The target was restriction endonuclease subunit S from Bacillota, possibly a single domain of it. Its site comprised a largely hydrophobic helical surface and the adjoining loops, with charged residues among them.

Target sequence: MSEVTTCFDNLRVPVTASDRVPGKIPYYGANGIQDYVSGYTHSGEFVLIAEDGANDLNDYPIQYVNGAIWVNNHAHVIAGYKEKLENKFLSYSLKTVKMSTFIVGSGRSKLNLKALLEIPISMPNHDEQCCIGKFIETIDKTITLHQ

Starting binder, a 126-residue nanobody: QVQLVESGGGPVEAGGSLRLSCAASGRTFNILMMAWFRQAPGKEREFLSVLLWSDGRTSIADSVKGRFTMSRDPAKITVYLQMNGLKPEDTAVYYCAALGLGTGDDPYYYGLKLDWGQGTQVTVSS

In silico complex, binder last:
């Protein structure tokens, strides 16, 4: 993964709930949106992956995002290189990974950045990646609507 | 990696019914879900229905809800599309798709594989 992704973890800013300024921008932690705030740390297309504090290692927290977001220090922020690794495909491929294999440390479970970037993702050509991403997105929207 | 063979298409009069089948073979143990799509001439491929292989749950697109239903035979690794109340607008090539885990040459690689059938023609005469 490291040769086809860019990491944006350096832009993350943790803010305690009492210090947050309310707004319309989603504030992300390890397991998804925790709040809505004013301002953003990142703007664009990204994949968010829990670093620590994942609620369920068997349903690992991974989000595809496109827009302005605020991200704290409990989720990694990555994106695939344009024309090399499509971000929806990346997010769904990571959901197939048994993350317990890559988790390090004793006590608190943590997926560090080095371990994340070493995950071996099979990469079909870019056009097939886009096709898979659209396929899954269409099906996920349909299933969500019927729950 | 997975081969998909659709069958059951053909000509049918408006108001009629057809049951399409899609049999999967090859490395079928990695299938996560199967789906039906259709493509009319000059149009983009349209999603119709999906079945999650783990528990058999299905979802049907609003455009065909109430007329089409999807089911499976897990022993034969086969899915079906029951189409009732057919209209000339349903004329299309109907495609089966399977999304599964890819097994590259290296056991340490993770990935997704999307396989399509060759399609079966459905023609609804007015």
């Amino acid at each position: 993964m490291s040769e086809v992704t860019t990491c944006f973890d350096n832009l993350r800013v943790p803010v305690t709930a009492s210090d947050r300024v309310p707004g319309k921008i989603p504030y992300y932690g390890a397991n998804g949106i925790q709040d809505y705030v004013s301002g953003y740390t990142h703007s664009g297309e990204f994949v968010l992956i829990a670093e620590d504090g994942a609620n369920d290692l068997n349903d690992y927290p991974i989000q595809y995002v496109n827009g302005a977001i605020w991200v704290n220090n409990h989720a990694h922020v990555i994106a695939g290189y344009k024309e090399k690794l499509e971000n929806k495909f990346l997010s769904y491929s990571l959901k197939t990974v048994k993350m317990s294999t890559f988790i390090v440390g004793s006590g608190r479970s943590k997926l560090n950045l080095k371990a994340l970037l070493e995950i071996p993702i099979s990469m079909p050509n870019h056009d097939e990646q886009c096709c898979i991403g659209k396929f899954i997105e269409t099906i996920d929207k349909t299933i969500t609507l019927h729950q | 990696q997975v081969q998909l063979v659709e069958s059951g298409g053909g000509p049918v009069e408006a108001g009629g019914s057809l049951r399409l089948s899609c049999a999967a073979s090859g490395r079928t143990f990695n299938i996560l879900m199967m789906a039906w799509f259709r493509q009319a001439p000059g149009k983009e491929r349209e999603f119709l229905s999906v079945l999650l292989w783990s528990d058999g749950r299905t979802s049907i697109a609003d455009s065909v809800k109430g007329r089409f239903t999807m089911s499976r035979d897990p022993a034969k690794i086969t899915v079906y599309l029951q189409m009732n109340g057919l209209k000339p607008e349903d004329t299309a090539v109907y495609y089966c798709a399977a999304l599964g885990l890819g097994t590259g040459d290296d056991p340490y690689y993770y990935g997704l594989k999307l396989d399509w059938g060759q399609g079966t023609q459905v023609t609804v005469s007015s």

All structures and binding outcomes described here came from computation rather than experiment. Numbering was sequential along each chain and followed no antibody scheme.

Initially, binder M33, A35, F37, A97, L99 and L114 surrounded target F135, while binder L112 lay against target Y92, T96 and I132. Binder Y110 contacted target V97, F102 and P120 and formed backbone hydrogen bonds with P120 and S122. Each mutant was made from the parent sequence, meaning the best design so far, and only improvements were carried forward.

Against the starting sequence, the CDR3 swaps T103S and Y109R likely won on binding. Position 103, previously without a stable contact, now grazed target S122. Arginine at 109 kept the tyrosine's contact with target S122 but not P120. These small changes did not explain the gain. Both swaps were retained.

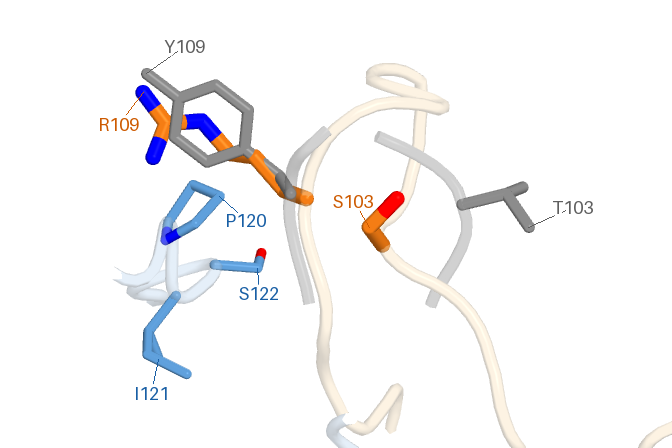
Y109R and T103S near target P120, I121 and S122, with old side chains gray, new ones orange and target residues blue. Dashes in these pictures mark polar contacts in a single prediction; the text counts only contacts that most of the models share.

When R109G, Y110V and L114F were introduced in CDR3, much looser binding was predicted, and no reliable pose emerged. Valine probably could not replace the Y110 ring against target V97, F102 and P120, and glycine may have loosened the loop, but neither effect was isolated.

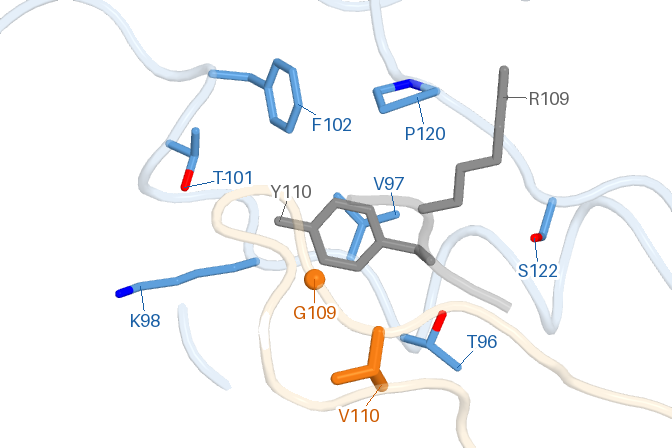
Y110V and R109G with target V97, F102, P120 and S122.

With the parent sequence as the baseline, R57V and S103Y left predicted affinity about level. Neither residue at CDR2 position 57 engaged the target steadily. Binder positions 103 and 109 both lost touch with target S122, suggesting that those contacts contributed little.

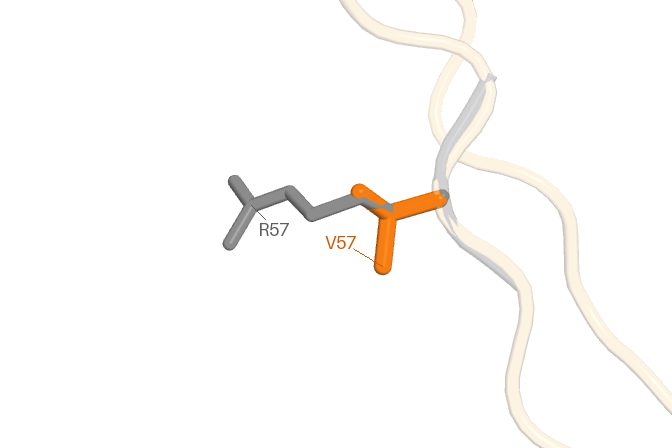
R57V, with the earlier binder superposed on the new pose and no target residue close enough to draw.

Modeling suggested that, upon the CDR3 swaps L101F and G111N, the binder lost much of its affinity. It could not be placed with confidence. Both original residues had lain against target T96, the glycine only lightly, so larger side chains may have crowded that spot.

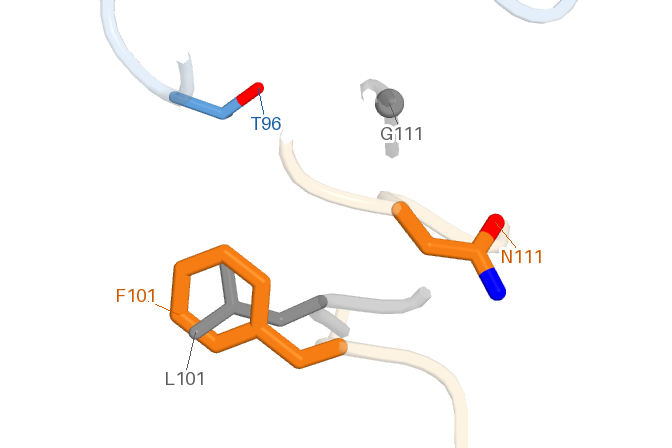
G111N and L101F beside target T96, overlaid on the earlier pose.

Against the parent sequence, R109Y with Y110F likely lost on binding, and its pose was uncertain. The first swap restored the starting tyrosine, while the second removed the hydroxyl from the ring lying on target V97, F102 and P120. Either could have been responsible.

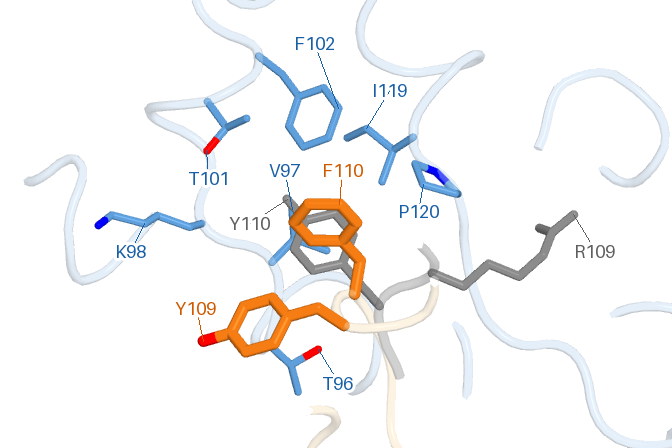
Y110F and R109Y with target V97, F102 and P120.

Introducing M33F, R109Y and L114V gave far looser predicted binding and no dependable pose. M33 in CDR1 had contacted target F135 and I139, and binder L114 had covered target C131 and I132. A rigid ring and a shorter branched side chain may have fitted this helix poorly.

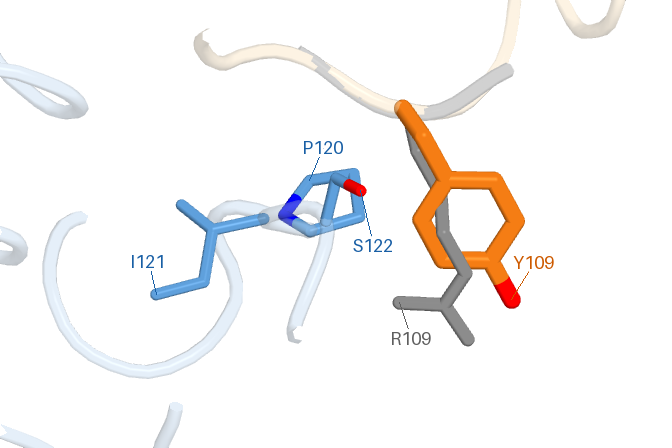
R109Y near target P120, I121 and S122.

Relative to the parent sequence, G100S and L112F in CDR3 raised predicted affinity. The pose shifted, and F112 kept the leucine's contacts with target Y92, T96 and I132 while also reaching S93, I136 and L145. Position 100 had no stable contact before or after. Fuller occupation of a hydrophobic pocket was a plausible cause, although the swaps were not separated. Both entered the parent sequence.

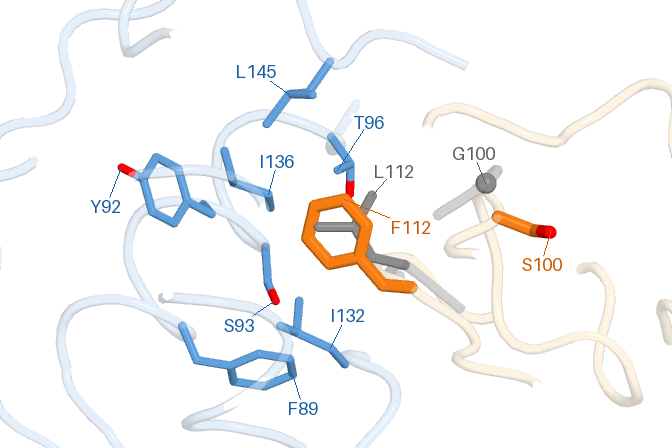
L112F and G100S with target Y92, S93, T96, I132, I136 and L145.

Modeling suggested that the binder gained affinity upon F29S and L52K. In CDR2, L52 had rested on target I139 and I143. Lysine, a hydrocarbon chain tipped with a positive charge, preserved the I139 contact and added a salt bridge to target D140. Binder L114 also reached target E128, while CDR1 position 29 stayed off the interface. Both swaps were kept.

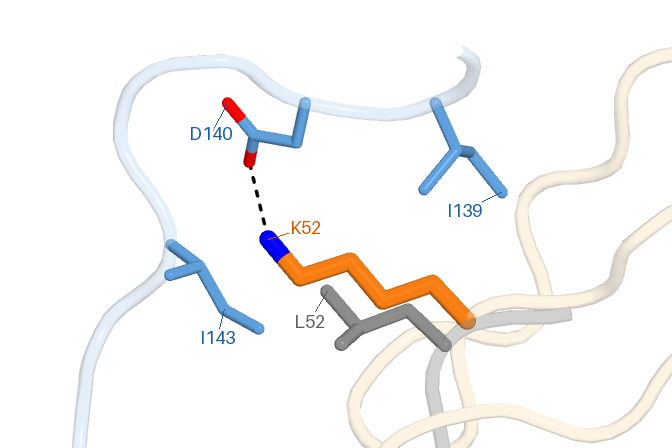
L52K beside target I139, D140 and I143.

The CDR3 mutant carrying G102P and K113D likely tied with the parent sequence on binding. Neither position had held a steady contact, and only D113 now brushed target S122. Binder W116 gained a hydrogen bond to target E128 and binder F47 met target K134, but the salt bridge to target D140 was among the losses. These changes may have offset one another.

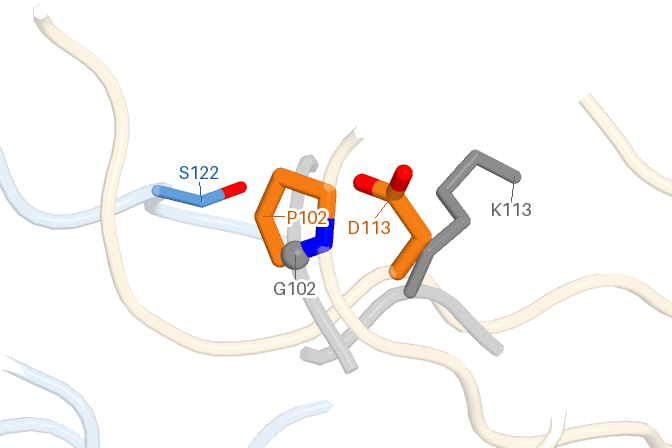
K113D and G102P with target S122.

With W53L in CDR2 and G104P in CDR3, looser binding was predicted. Position 53 remained without a stable contact, and P104 newly grazed target Q147. Binder R109 lost its hydrogen bond to the target I121 backbone, whereas binder F112 gained a backbone hydrogen bond to target S122. This exchange offered no clear explanation.

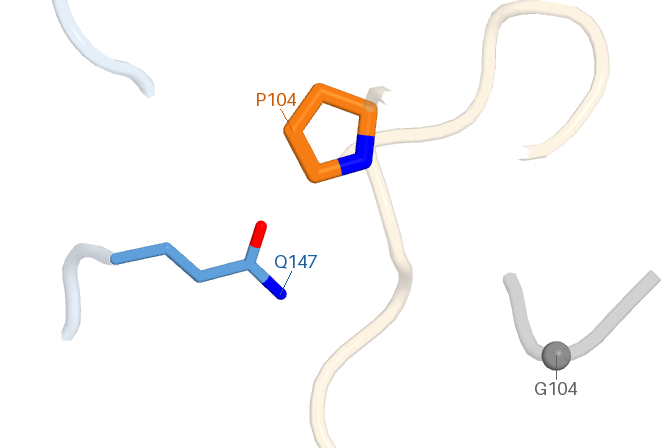
G104P near target Q147, with the earlier binder superposed on the new pose.

Taking the parent sequence as the baseline, G102P, G104P and L114F greatly raised predicted affinity. F114 presented a broader ring to the leucine's partners, target E128, C131, I132 and F135. Binder Y108 gained contact with target P120, and binder F47 and V50 replaced A97 and L99 against target F135. The prolines made almost no contact but may have stiffened CDR3. Each swap had appeared in an unimproved mutant, so their value seemed to depend on the accompanying changes. All three were carried forward.

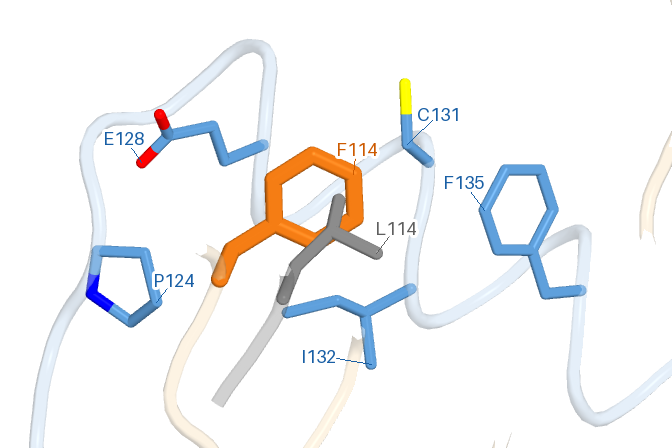
L114F with target E128, C131, I132 and F135.

Modeling indicated a large loss of affinity upon L51G, S59R and L99D. In CDR2, light contacts with target T138 and I139 gave way to a glancing one between R59 and target I143. In CDR3, D99 lost the leucine's contact with target I132, and a carboxylate was probably costly beside that nonpolar surface. Binder K52 also ceased to pack against target I139 and D140.

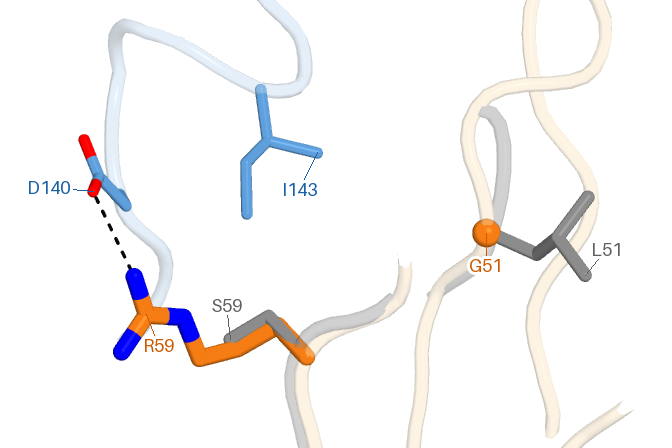
S59R and L51G near target D140 and I143, with the earlier binder superposed on the new pose.

Against the parent sequence, Y108I and Y110F likely lost on binding. I108 retained contact with target P120, I121 and S122. F110 still met target V97 and F102 but no longer I119, P120 or I121, and binder positions 109 and 110 lost their backbone hydrogen bonds to P120. The tyrosine at 110 may therefore have helped align the two backbones, although Y110F was never tested alone.

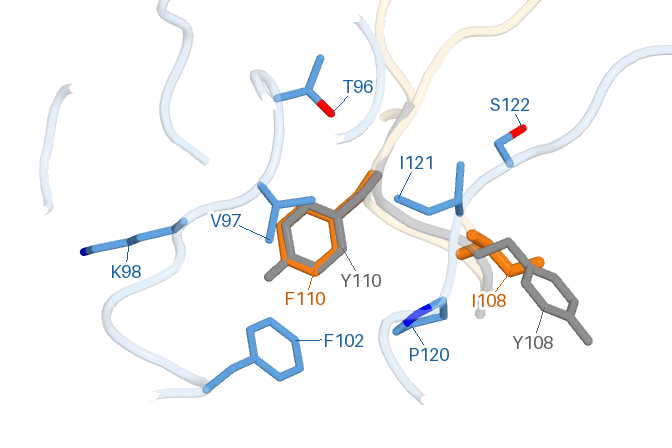
Y110F and Y108I with target V97, F102, P120, I121 and S122.

When L51V, L101I and F114P were introduced, predicted binding became much looser. Positions 51 and 101 lost their marginal contacts. P114 touched target P124, E128 and I132 but gave up C131 and F135, presumably for lack of reach, and the salt bridge to target D140 disappeared.

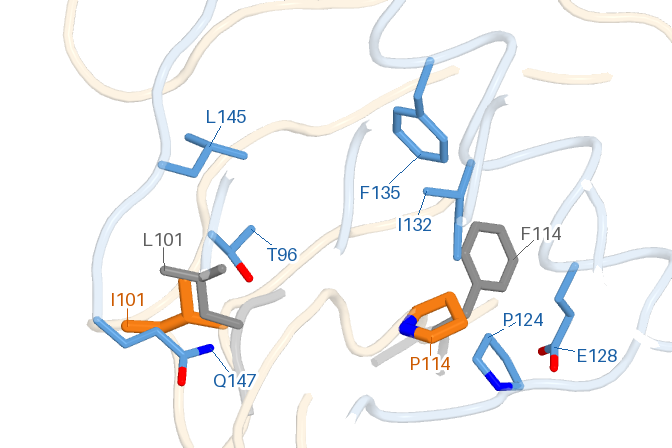
F114P and L101I with target T96, P124, E128, I132 and F135.

Compared with the parent sequence, T58I, L99M and F112N sharply lowered predicted affinity, leaving no trustworthy pose. T58 had only skimmed target I139 and L99 had met target I132, whereas F112 had sat among target F89, Y92, I132 and I136. A small polar amide in that pocket seemed the likeliest cause.

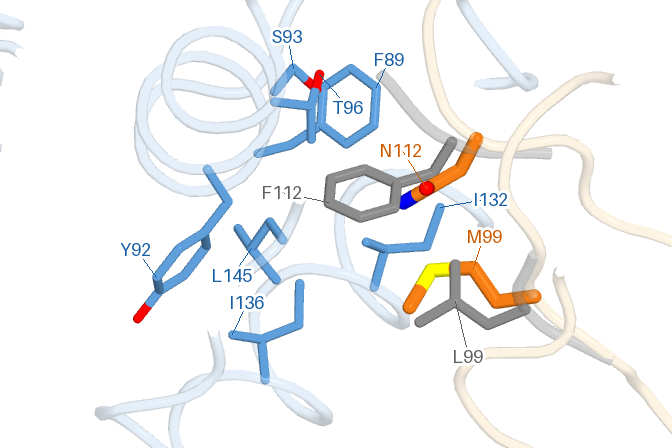
F112N and L99M overlaid on the earlier pose, with target F89, Y92, I132 and I136.

Modeling suggested that, upon A35R and Y108F, the binder lost considerable affinity. The small CDR1 alanine had fitted against target F135, whereas arginine formed a salt bridge with target E128 in a shifted pose. Binder F37 left target C131 and F135, and position 108 left target P120 to S122. The new charge pair apparently could not compensate for the disturbed packing.

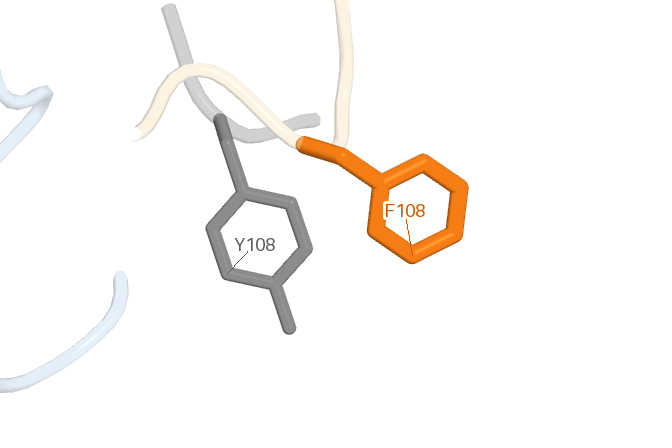
Y108F, with the earlier binder superposed on the new pose and no target residue within drawing range.

The mutant bearing R57L, S59Q and G111R likely lost heavily to the parent sequence on binding, and could not be reliably positioned. By this stage binder R57 donated a hydrogen bond to the target I139 backbone, which a leucine side chain cannot do. The G111 backbone had bonded to target T96, probably leaving little room for arginine.

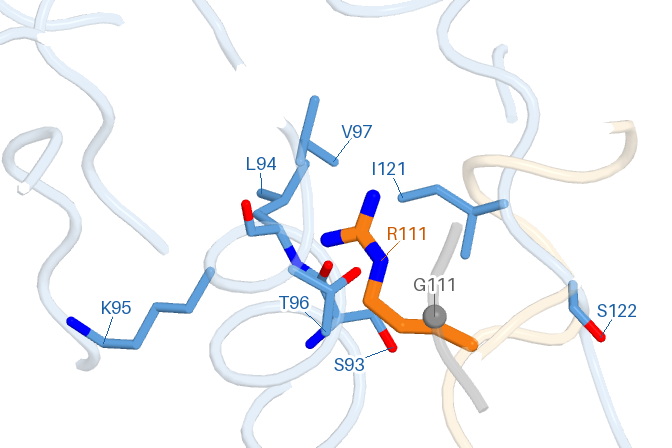
G111R overlaid on the earlier pose, near target T96, V97, I121 and S122.

Introducing G111R with F114W also gave far looser predicted binding and an unresolved pose. Tryptophan may have been too large against target C131, I132 and F135. However, every mutant that replaced binder G111 fared much worse, consistent with crowding there, though each carried other swaps.

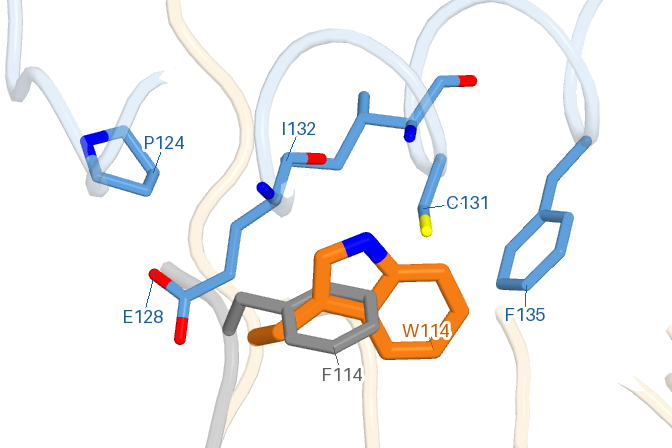
F114W overlaid on the earlier pose, with target E128, C131, I132 and F135.

The best design combined F29S, L52K, G100S, G102P, T103S, G104P, Y109R, L112F and L114F. Its interface was modeled with confidence, and it was predicted to bind far better than the starting nanobody.

Final sequence: QVQLVESGGGPVEAGGSLRLSCAASGRTSNILMMAWFRQAPGKEREFLSVLKWSDGRTSIADSVKGRFTMSRDPAKITVYLQMNGLKPEDTAVYYCAALSLPSPDDPYRYGFKFDWGQGTQVTVSS

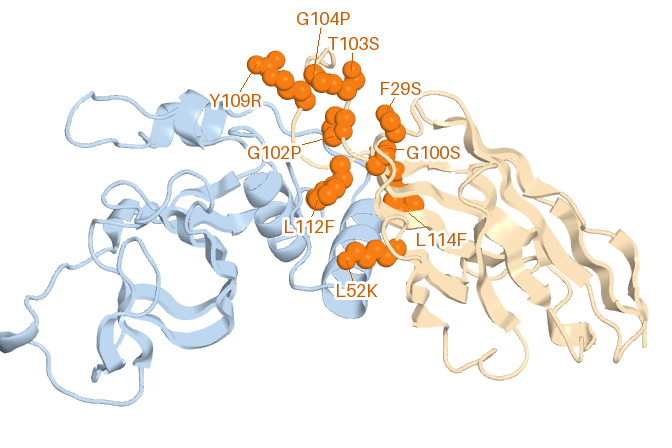
The final complex, with the target pale blue, the binder pale orange and side chains differing from the start as orange spheres.

Overall, the predictions favored an aromatic CDR3. Binder F112 filled the pocket lined by target F89, Y92, I132 and I136, binder F114 covered target C131 and F135, and binder Y108 and Y110 lay along target P120 to S122, supported by backbone hydrogen bonds. The preferred binder also had glycine at 111, prolines at 102 and 104, nonpolar residues at 33, 35, 37, 47 and 50 around target F135, and K52 and R57 facing target D140 and I139. Because swaps were always combined, individual preferences remained inferences. The changes to avoid in the binder appeared to be added bulk at 111, replacement of Y110, charge at 35 or 99, a polar residue at 112, and a much smaller or larger side chain at 114.